Nanobody mutations against a gammaproteobacterial HTH cro/C1-type domain

The nanobody covers a mostly helical surface of an HTH cro/C1-type domain-containing protein from Gammaproteobacteria, where leucine, phenylalanine and methionine side chains lie alongside a glutamate and a lysine. All structures here are predicted, and the outcomes are computed from their interfaces rather than measured.

Target sequence: MNSLAPYLDELKKMKELGSDAELARFLGVSRTHISQIRSGIHMGELLCFELALMLKRKPIELLALNRAIRSKDSRLKRYWLDIHSQCMAK

Starting nanobody: QVQLQESGGGLVQAGGSLRLSCAASGTTSNIVTMGWYRQAPGKEREFVATIYLRGAIEYADSVKGRFTISRDNAKNTVYLQMNSLKPEDTAVYYCAVQTIFSVDPAYWGQGTQVTVSS

Structure prediction before any mutation:
């Protein structure tokens, strides 16, 4: 699935958060928002940026995937997925 | 460019408290985190605490439960309330900011001395 869920799981591990409820509190979002992200909905760009910093990743890695998720045009979606793939290869 | 001005350091007895402040000025619109690092003599600078623009907070394990970071976004100011101070907290405390351009802090204050006597 093309979603940001793996990054949420990485943060839960890094911060030793035992539940999505704890993750939601840590990030300052609702549990419903976490569930939506896991189901493949994009997150707000500032949250995405901050998540990247918490994970010690370059923001473009997460922002590219997030923009791909929200893109309705298949050409633009492919563009952002290609950028995300380039970030992962490094 | 961002300028950072720390204040609030000083000498305190073990078990005491201090409150540090750091005001940011200049081009502050790109700031994503404001935080604190410290450096004791002969040691490397170490992370203490940071607060994200949306309000998430991280602490070093050595200060968790004793220190509290907070922020006033209207003033671009971050605070560090330091309680139950120990001699090992003695260090120069630096304010630092991360911007949207780097995963590491980009700007640093000049530092404020905190000395905890036993």
């Amino acid at each position: 699935m093309n979603s940001l869920a793996p990054y949420l799981d990485e943060l839960k591990k890094m911060k030793e958060l035992g539940s999505d409820a704890e993750l939601a509190r840590f990030l300052g979002v609702s549990r419903t928002h976490i569930s939506q992200i896991r189901s493949g909905i994009h997150m707000g760009e500032l949250l995405c940026f901050e998540l990247a910093l918490m994970l010690k990743r370059k923001p473009i890695e997460l922002l590219a995937l997030n923009r791909a998720i929200r893109s309705k045009d298949s050409r633009l979606k492919r563009y952002w997925l290609d950028i995300h793939s380039q970030c992962m290869a490094k | 460019q961002v300028q950072l001005q720390e204040s609030g350091g000083g000498l305190v007895q073990a078990g005491g408290s201090l409150r540090l402040s750091c005001a940011a000025s200049g081009t502050t619109s790109n700031i994503v985190t404001m935080g604190w690092y410290r450096q004791a003599p002969g040691k490397e600078r170490e992370f203490v605490a940071t607060i994200y623009l949306r309000g998430a907070i991280e602490y070093a394990d050595s200060v968790k439960g004793r220190f509290t970071i907070s922020r006033d976004n209207a003033k671009n100011t971050v605070y560090l309330q330091m309680n139950s101070l120990k001699p090992e907290d003695t260090a120069v405390y630096y304010c630092a900011v991360q911007t949207i351009f780097s995963v590491d802090p980009a700007y640093w204050g000049q530092g404020t001395q905190v000395t905890v006597s036993s």

Numbering runs sequentially along each chain, without an antibody scheme, and all mutations are in the binder. Initially, CDR2 grips the area around target Glu50, while CDR1 and CDR3 rest on target Phe49 and Leu53. Each design is built from and compared with the incumbent, the best sequence so far.

The first design combines Y52N in CDR2 with V103F in CDR3. Tyr52 lies against target Glu50 and Met54, and Val103 against target Leu53. The predicted effect is strongly negative, with no reliable binding pose. Asparagine may be too small to replace the ring, or phenylalanine may crowd its site.

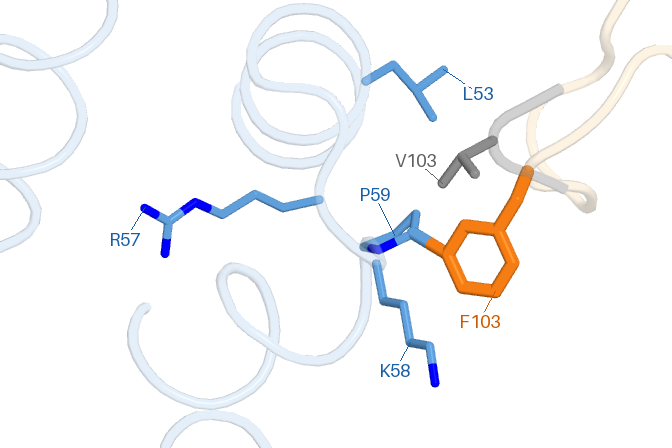
V103F beside target Leu53 and Pro59, with the old side chain gray, the new one orange and target residues blue. Throughout, dashed lines are the polar contacts of just the one model drawn; the text goes by what most predictions agree on, which may be fewer bonds.

Next come L53Q and Q98R. Binder Leu53, in CDR2, contacts target Leu46 and makes a backbone hydrogen bond to target Glu50, while Gln98 in CDR3 grazes target Leu53. This design comes out ahead in the prediction and becomes the incumbent. Both new residues keep the old contacts, and Tyr52 takes over from Val32 in packing against target Leu53. The contacts do not clearly explain the gain.

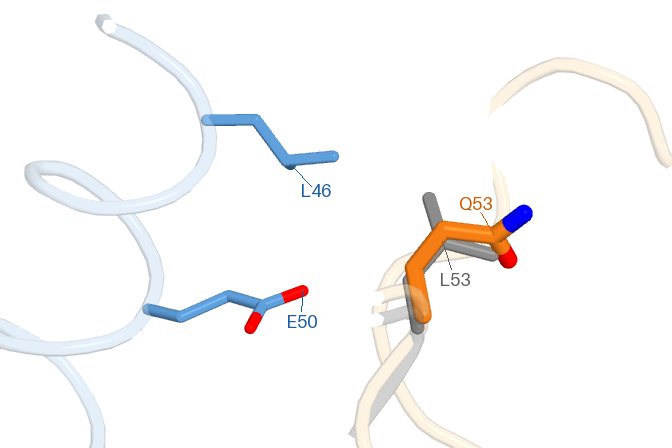
L53Q with target Leu46 and Glu50.

I57L and I100N alter marginal contacts: Ile57 in CDR2 brushes target Phe26, and Ile100 in CDR3 now just reaches target Phe49. The pair is predicted to be very harmful. Leu57 stays marginal, Asn100 has no stable contact, and binder Phe101 meets target Phe49 instead. Binder Arg54 also loses its hydrogen bond to target Leu27. A polar amide may be a poor neighbor for the target's aromatic ring.

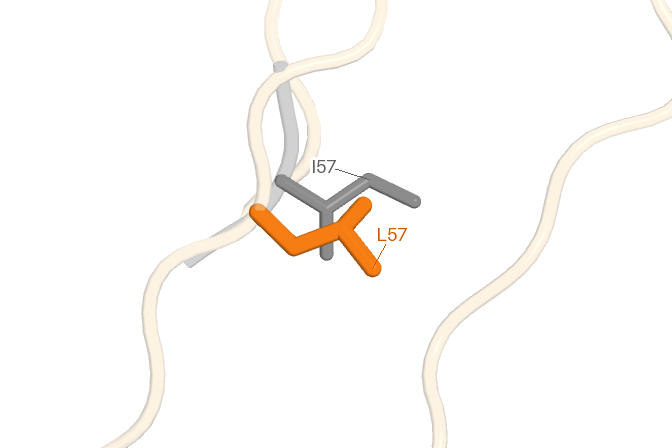
I57L, with no target residue near enough to draw.

Y52H and E58D both fall in CDR2, where Tyr52 covers target Glu50, Leu53 and Met54, and Glu58 packs and forms a salt bridge with target Lys15. The design comes out far behind in the prediction and cannot be placed confidently. A smaller ring, a shorter acid or both could be responsible.

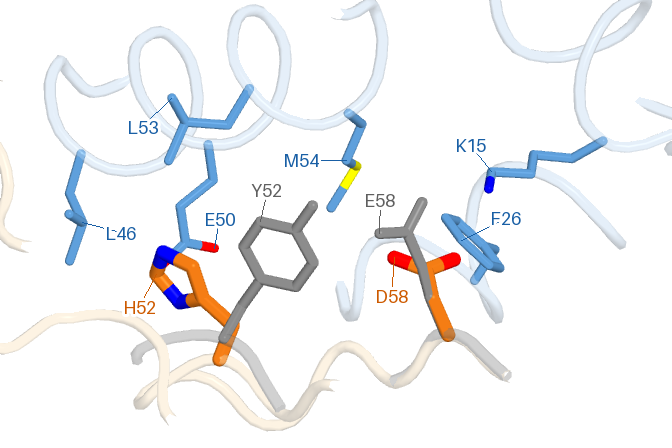
Y52H and E58D overlaid on the incumbent's pose, near target Lys15, Glu50 and Met54.

R54S is paired with I100L. Arg54, in CDR2, lies along target Leu46, Leu47 and Glu50 and hydrogen bonds to the target's Leu27 backbone; Ile100 skims target Phe49. The predicted effect is heavily negative. Ser54 hydrogen bonds to target Glu50 and binder Ala56 meets target Phe26, but the leucine packing at position 54 disappears. Since Leu100 remains marginal, that lost packing is a plausible cause.

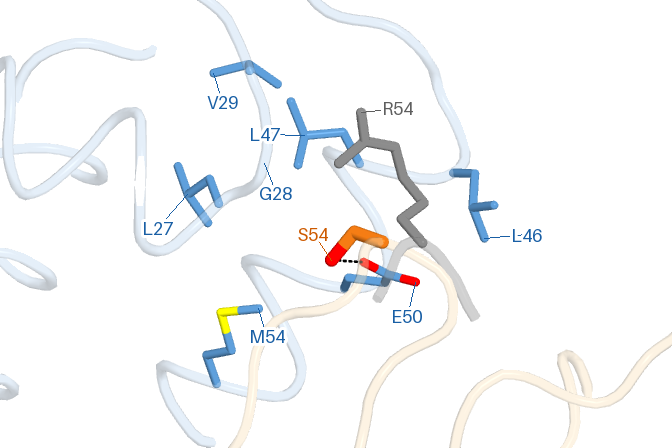
R54S among target Leu27, Leu46, Leu47 and Glu50.

Another design joins I100L, at that faint contact with target Phe49, to Y52R, replacing the ring over target Glu50, Leu53 and Met54. It is predicted to be severely harmful, and no dependable pose emerges. Arginine could in principle pair with the glutamate, but probably substitutes poorly for a ring on the nonpolar neighbors.

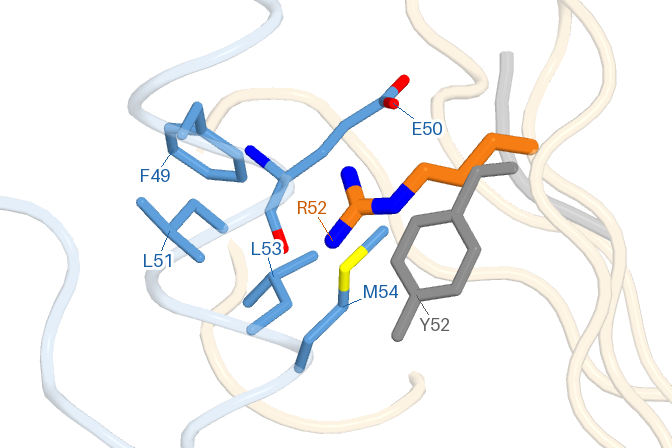
Y52R overlaid on the incumbent's pose, by target Glu50, Leu53 and Met54.

Q53V and R54K change adjacent residues that both contact target Leu46 and Glu50, with Arg54 also reaching target Leu27 and Leu47. The prediction puts this design far behind. Packing survives and Ala56 gains target Phe26, but Lys54 lacks the bond to target Leu27. These modest changes do not readily explain so large a drop.

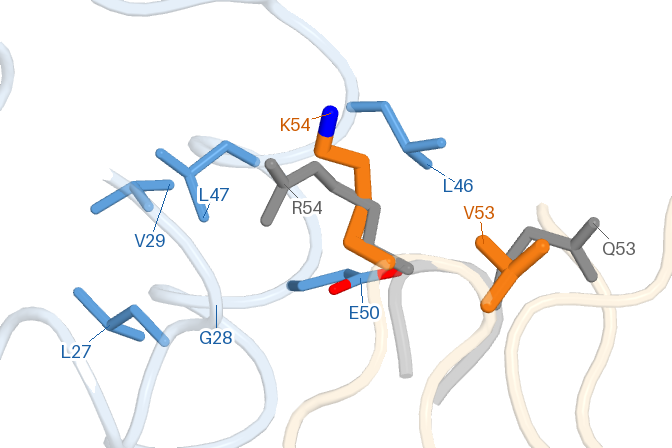
Q53V and R54K near target Leu27, Leu46 and Glu50.

Q53L restores the original leucine beside target Leu46, while E58D shortens the acid facing target Lys15. Together they are predicted to be very harmful. Binder Leu53 keeps the same contacts, and Asp58 retains the salt bridge but loses its packing on the lysine. Glutamate's extra reach may matter, though the reversion could also contribute.

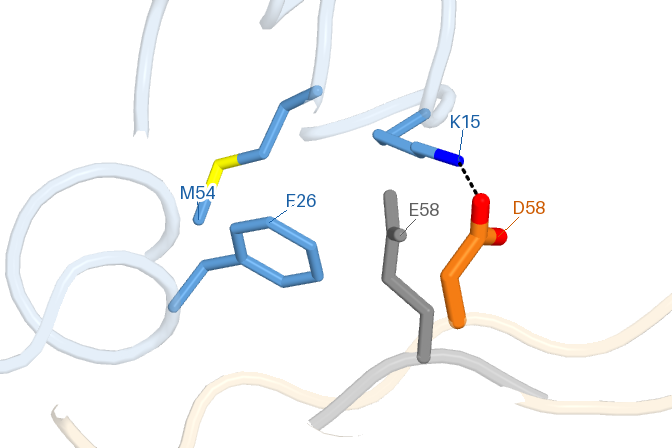
E58D with target Lys15, Phe26 and Met54.

In CDR3, I100F and F101Y replace an isoleucine that grazes target Phe49 and a phenylalanine with no stable contact. The predicted effect is positive, and both mutations enter the incumbent. Phe100 packs against target Leu46 and Phe49, Val103 also gains target Phe49, and Tyr101 makes no lasting contact. The ring at 100 plausibly covers more hydrophobic surface, although neither mutation is tested alone.

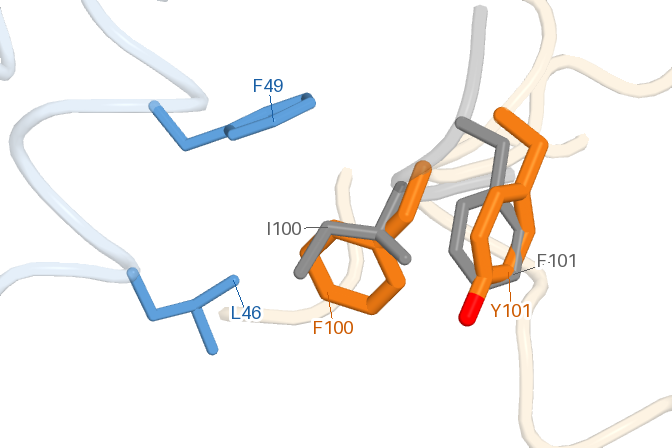
I100F and F101Y with target Leu46 and Phe49.

E58P and F100L remove the acid paired with target Lys15 and the ring on target Leu46 and Phe49. This combination falls far behind in the prediction, without a trustworthy pose. Proline cannot form the salt bridge and may distort the backbone, while leucine offers less surface than phenylalanine.

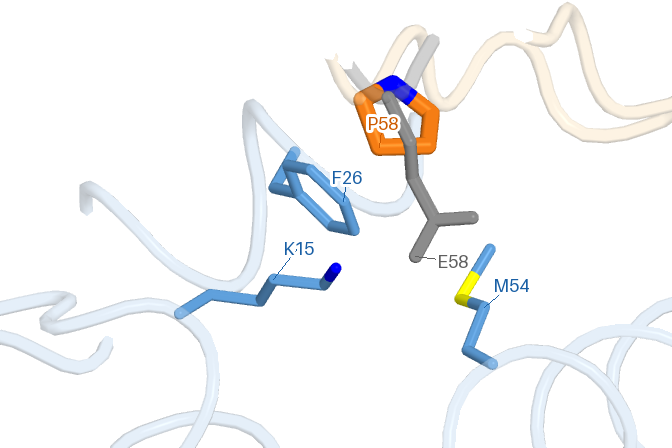
E58P overlaid on the incumbent's pose, near target Lys15 and Phe26.

R54K returns with R98D. Arg54 spans target Leu27, Leu46, Leu47 and Glu50, and Arg98 now rests on target Leu53. The predicted effect is sharply negative, and the binder's placement becomes uncertain. Reversing the charge at 98 might disturb CDR3, but the lysine could equally be responsible.

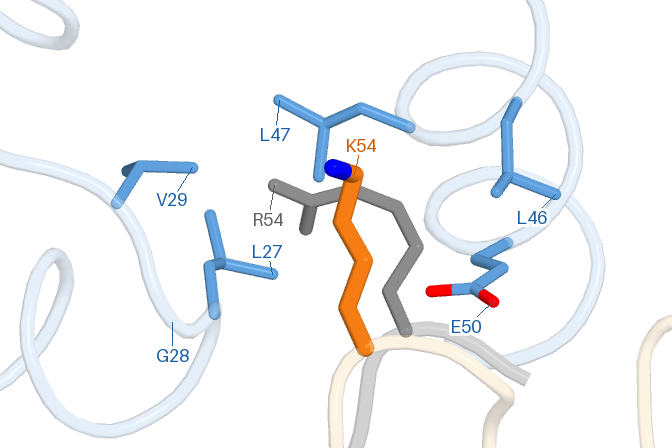
R54K beside target Leu27, Leu47 and Glu50.

T33L enlarges a CDR1 residue that brushes target Leu53, and Y52V shrinks the one covering target Glu50, Leu53 and Met54. The pair is predicted to be highly harmful, leaving no convincing pose. Short, branched valine probably cannot span the surface that tyrosine does.

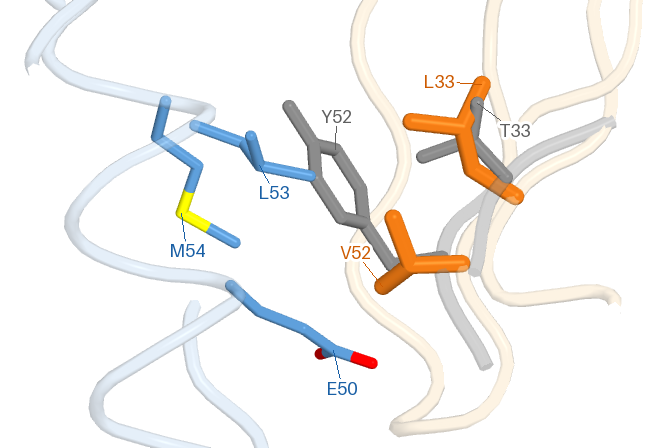
T33L and Y52V overlaid on the incumbent's pose, by target Glu50, Leu53 and Met54.

Q53H and R98G replace the residues lying on target Leu46 and Leu53, respectively. The design comes out behind in the prediction. His53 preserves the glutamine's contacts, whereas Gly98 has no steady hold on the target. Glycine may loosen CDR3, or histidine may fit less well.

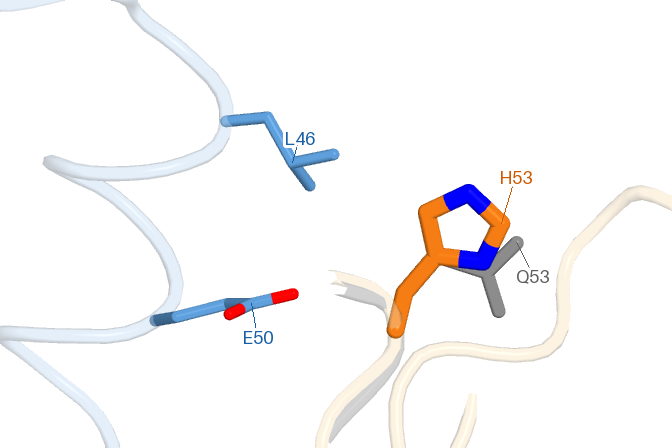
Q53H with target Leu46 and Glu50.

R54M and R98A exchange the arginine across target Leu27, Leu46, Leu47 and Glu50 and the one on target Leu53. They are predicted to be harmless, coming out about level, so the incumbent stays. Met54 keeps the packing and the backbone bond to target Glu50 but loses the bond to target Leu27. Ala98 makes no stable contact, and Ala56 gains target Phe26. A long, flexible chain at 54 may matter more than its charge.

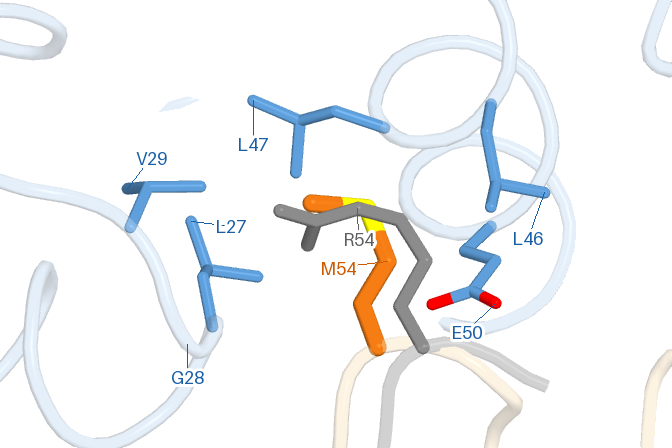
R54M among target Leu27, Leu46, Leu47 and Glu50.

V32P changes the CDR1 valine on target Phe49, and R54H the arginine stretching from target Leu46 to Leu27. The predicted effect is strongly negative. Pro32 adds target Leu46, Ala56 gains target Phe26 and Met54, and His54 trades packing on target Glu50 for another hydrogen bond to it while losing target Leu27. Meanwhile Phe100 leaves target Leu46 and Val103 leaves target Phe49, suggesting that the new contacts come at CDR3's expense.

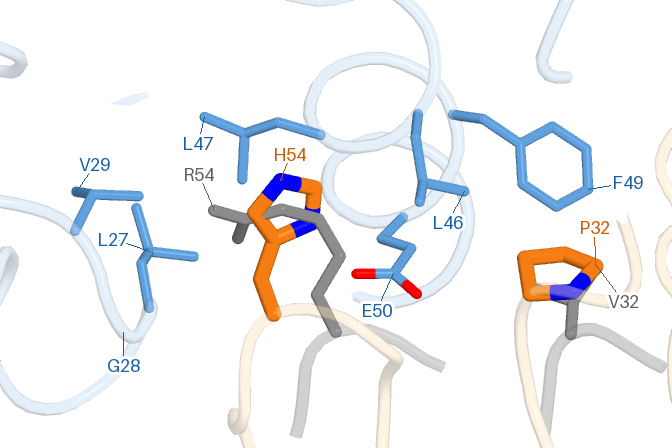
V32P and R54H near target Leu46, Phe49 and Glu50.

Y52L and F100Y alter the ring on target Glu50, Leu53 and Met54 and the ring on target Leu46 and Phe49. In the prediction, the design lands far behind, with no reliable pose. Hydrophobicity alone may be insufficient at 52, and the added hydroxyl at 100 may suit its nonpolar surroundings poorly.

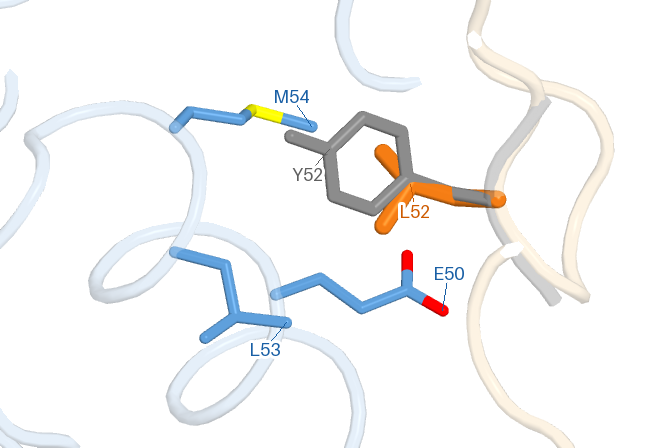
Y52L overlaid on the incumbent's pose, by target Glu50, Leu53 and Met54.

V32L accompanies R54H, changing the valine on target Phe49 and the arginine along target Leu46, Leu47 and Glu50. This is predicted to be very harmful. Leu32 adds target Leu53 while Arg98 loses it, and Val103 loses target Phe49. His54 again hydrogen bonds to target Glu50 without packing against it. Histidine may be too short and rigid here, or the leucine may displace CDR3.

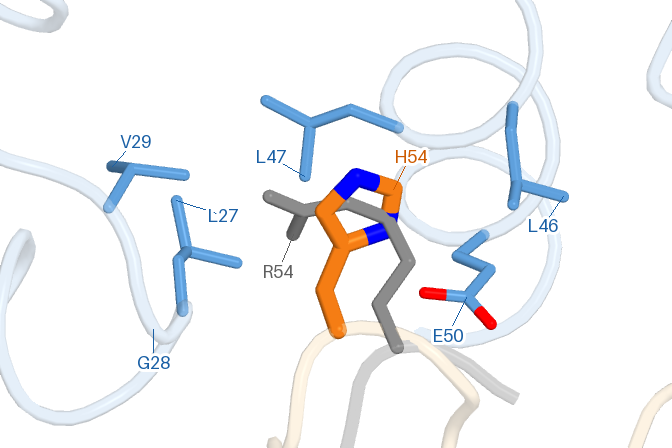
R54H beside target Leu46, Leu47 and Glu50.

The best design overall carries L53Q, Q98R, I100F and F101Y. It comes out far ahead of the start in the prediction, with a confidently modelled interface.

Final sequence: QVQLQESGGGLVQAGGSLRLSCAASGTTSNIVTMGWYRQAPGKEREFVATIYQRGAIEYADSVKGRFTISRDNAKNTVYLQMNSLKPEDTAVYYCAVRTFYSVDPAYWGQGTQVTVSS

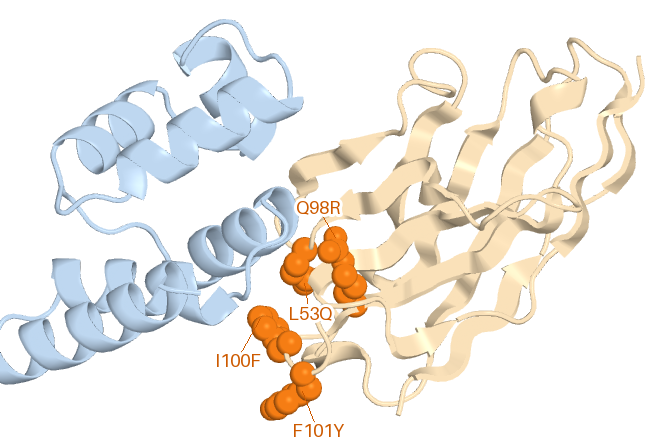
The final complex, with the target pale blue, the binder pale orange and the mutated side chains as orange spheres.

Against this target, the predictions favor a CDR2 with tyrosine at 52 over target Glu50, Leu53 and Met54, backbone hydrogen bonds from positions 53 and 54 to target Glu50, and glutamate at 58 reaching target Lys15. Position 54 accepts arginine or methionine along target Leu46 and Leu47. They also favor nonpolar cover for target Phe49 from Val32, Phe100 and Val103. Gln53 and Arg98 are favored as a pair, although alanine at 98 is tolerated alongside Met54.

Because mutations always come in pairs, individual blame is uncertain. Still, the predictions argue most consistently against replacing Tyr52, and also against serine, lysine or histidine at 54, shortening or removing the acid at 58, and changes at 32 that cost CDR3 its contacts.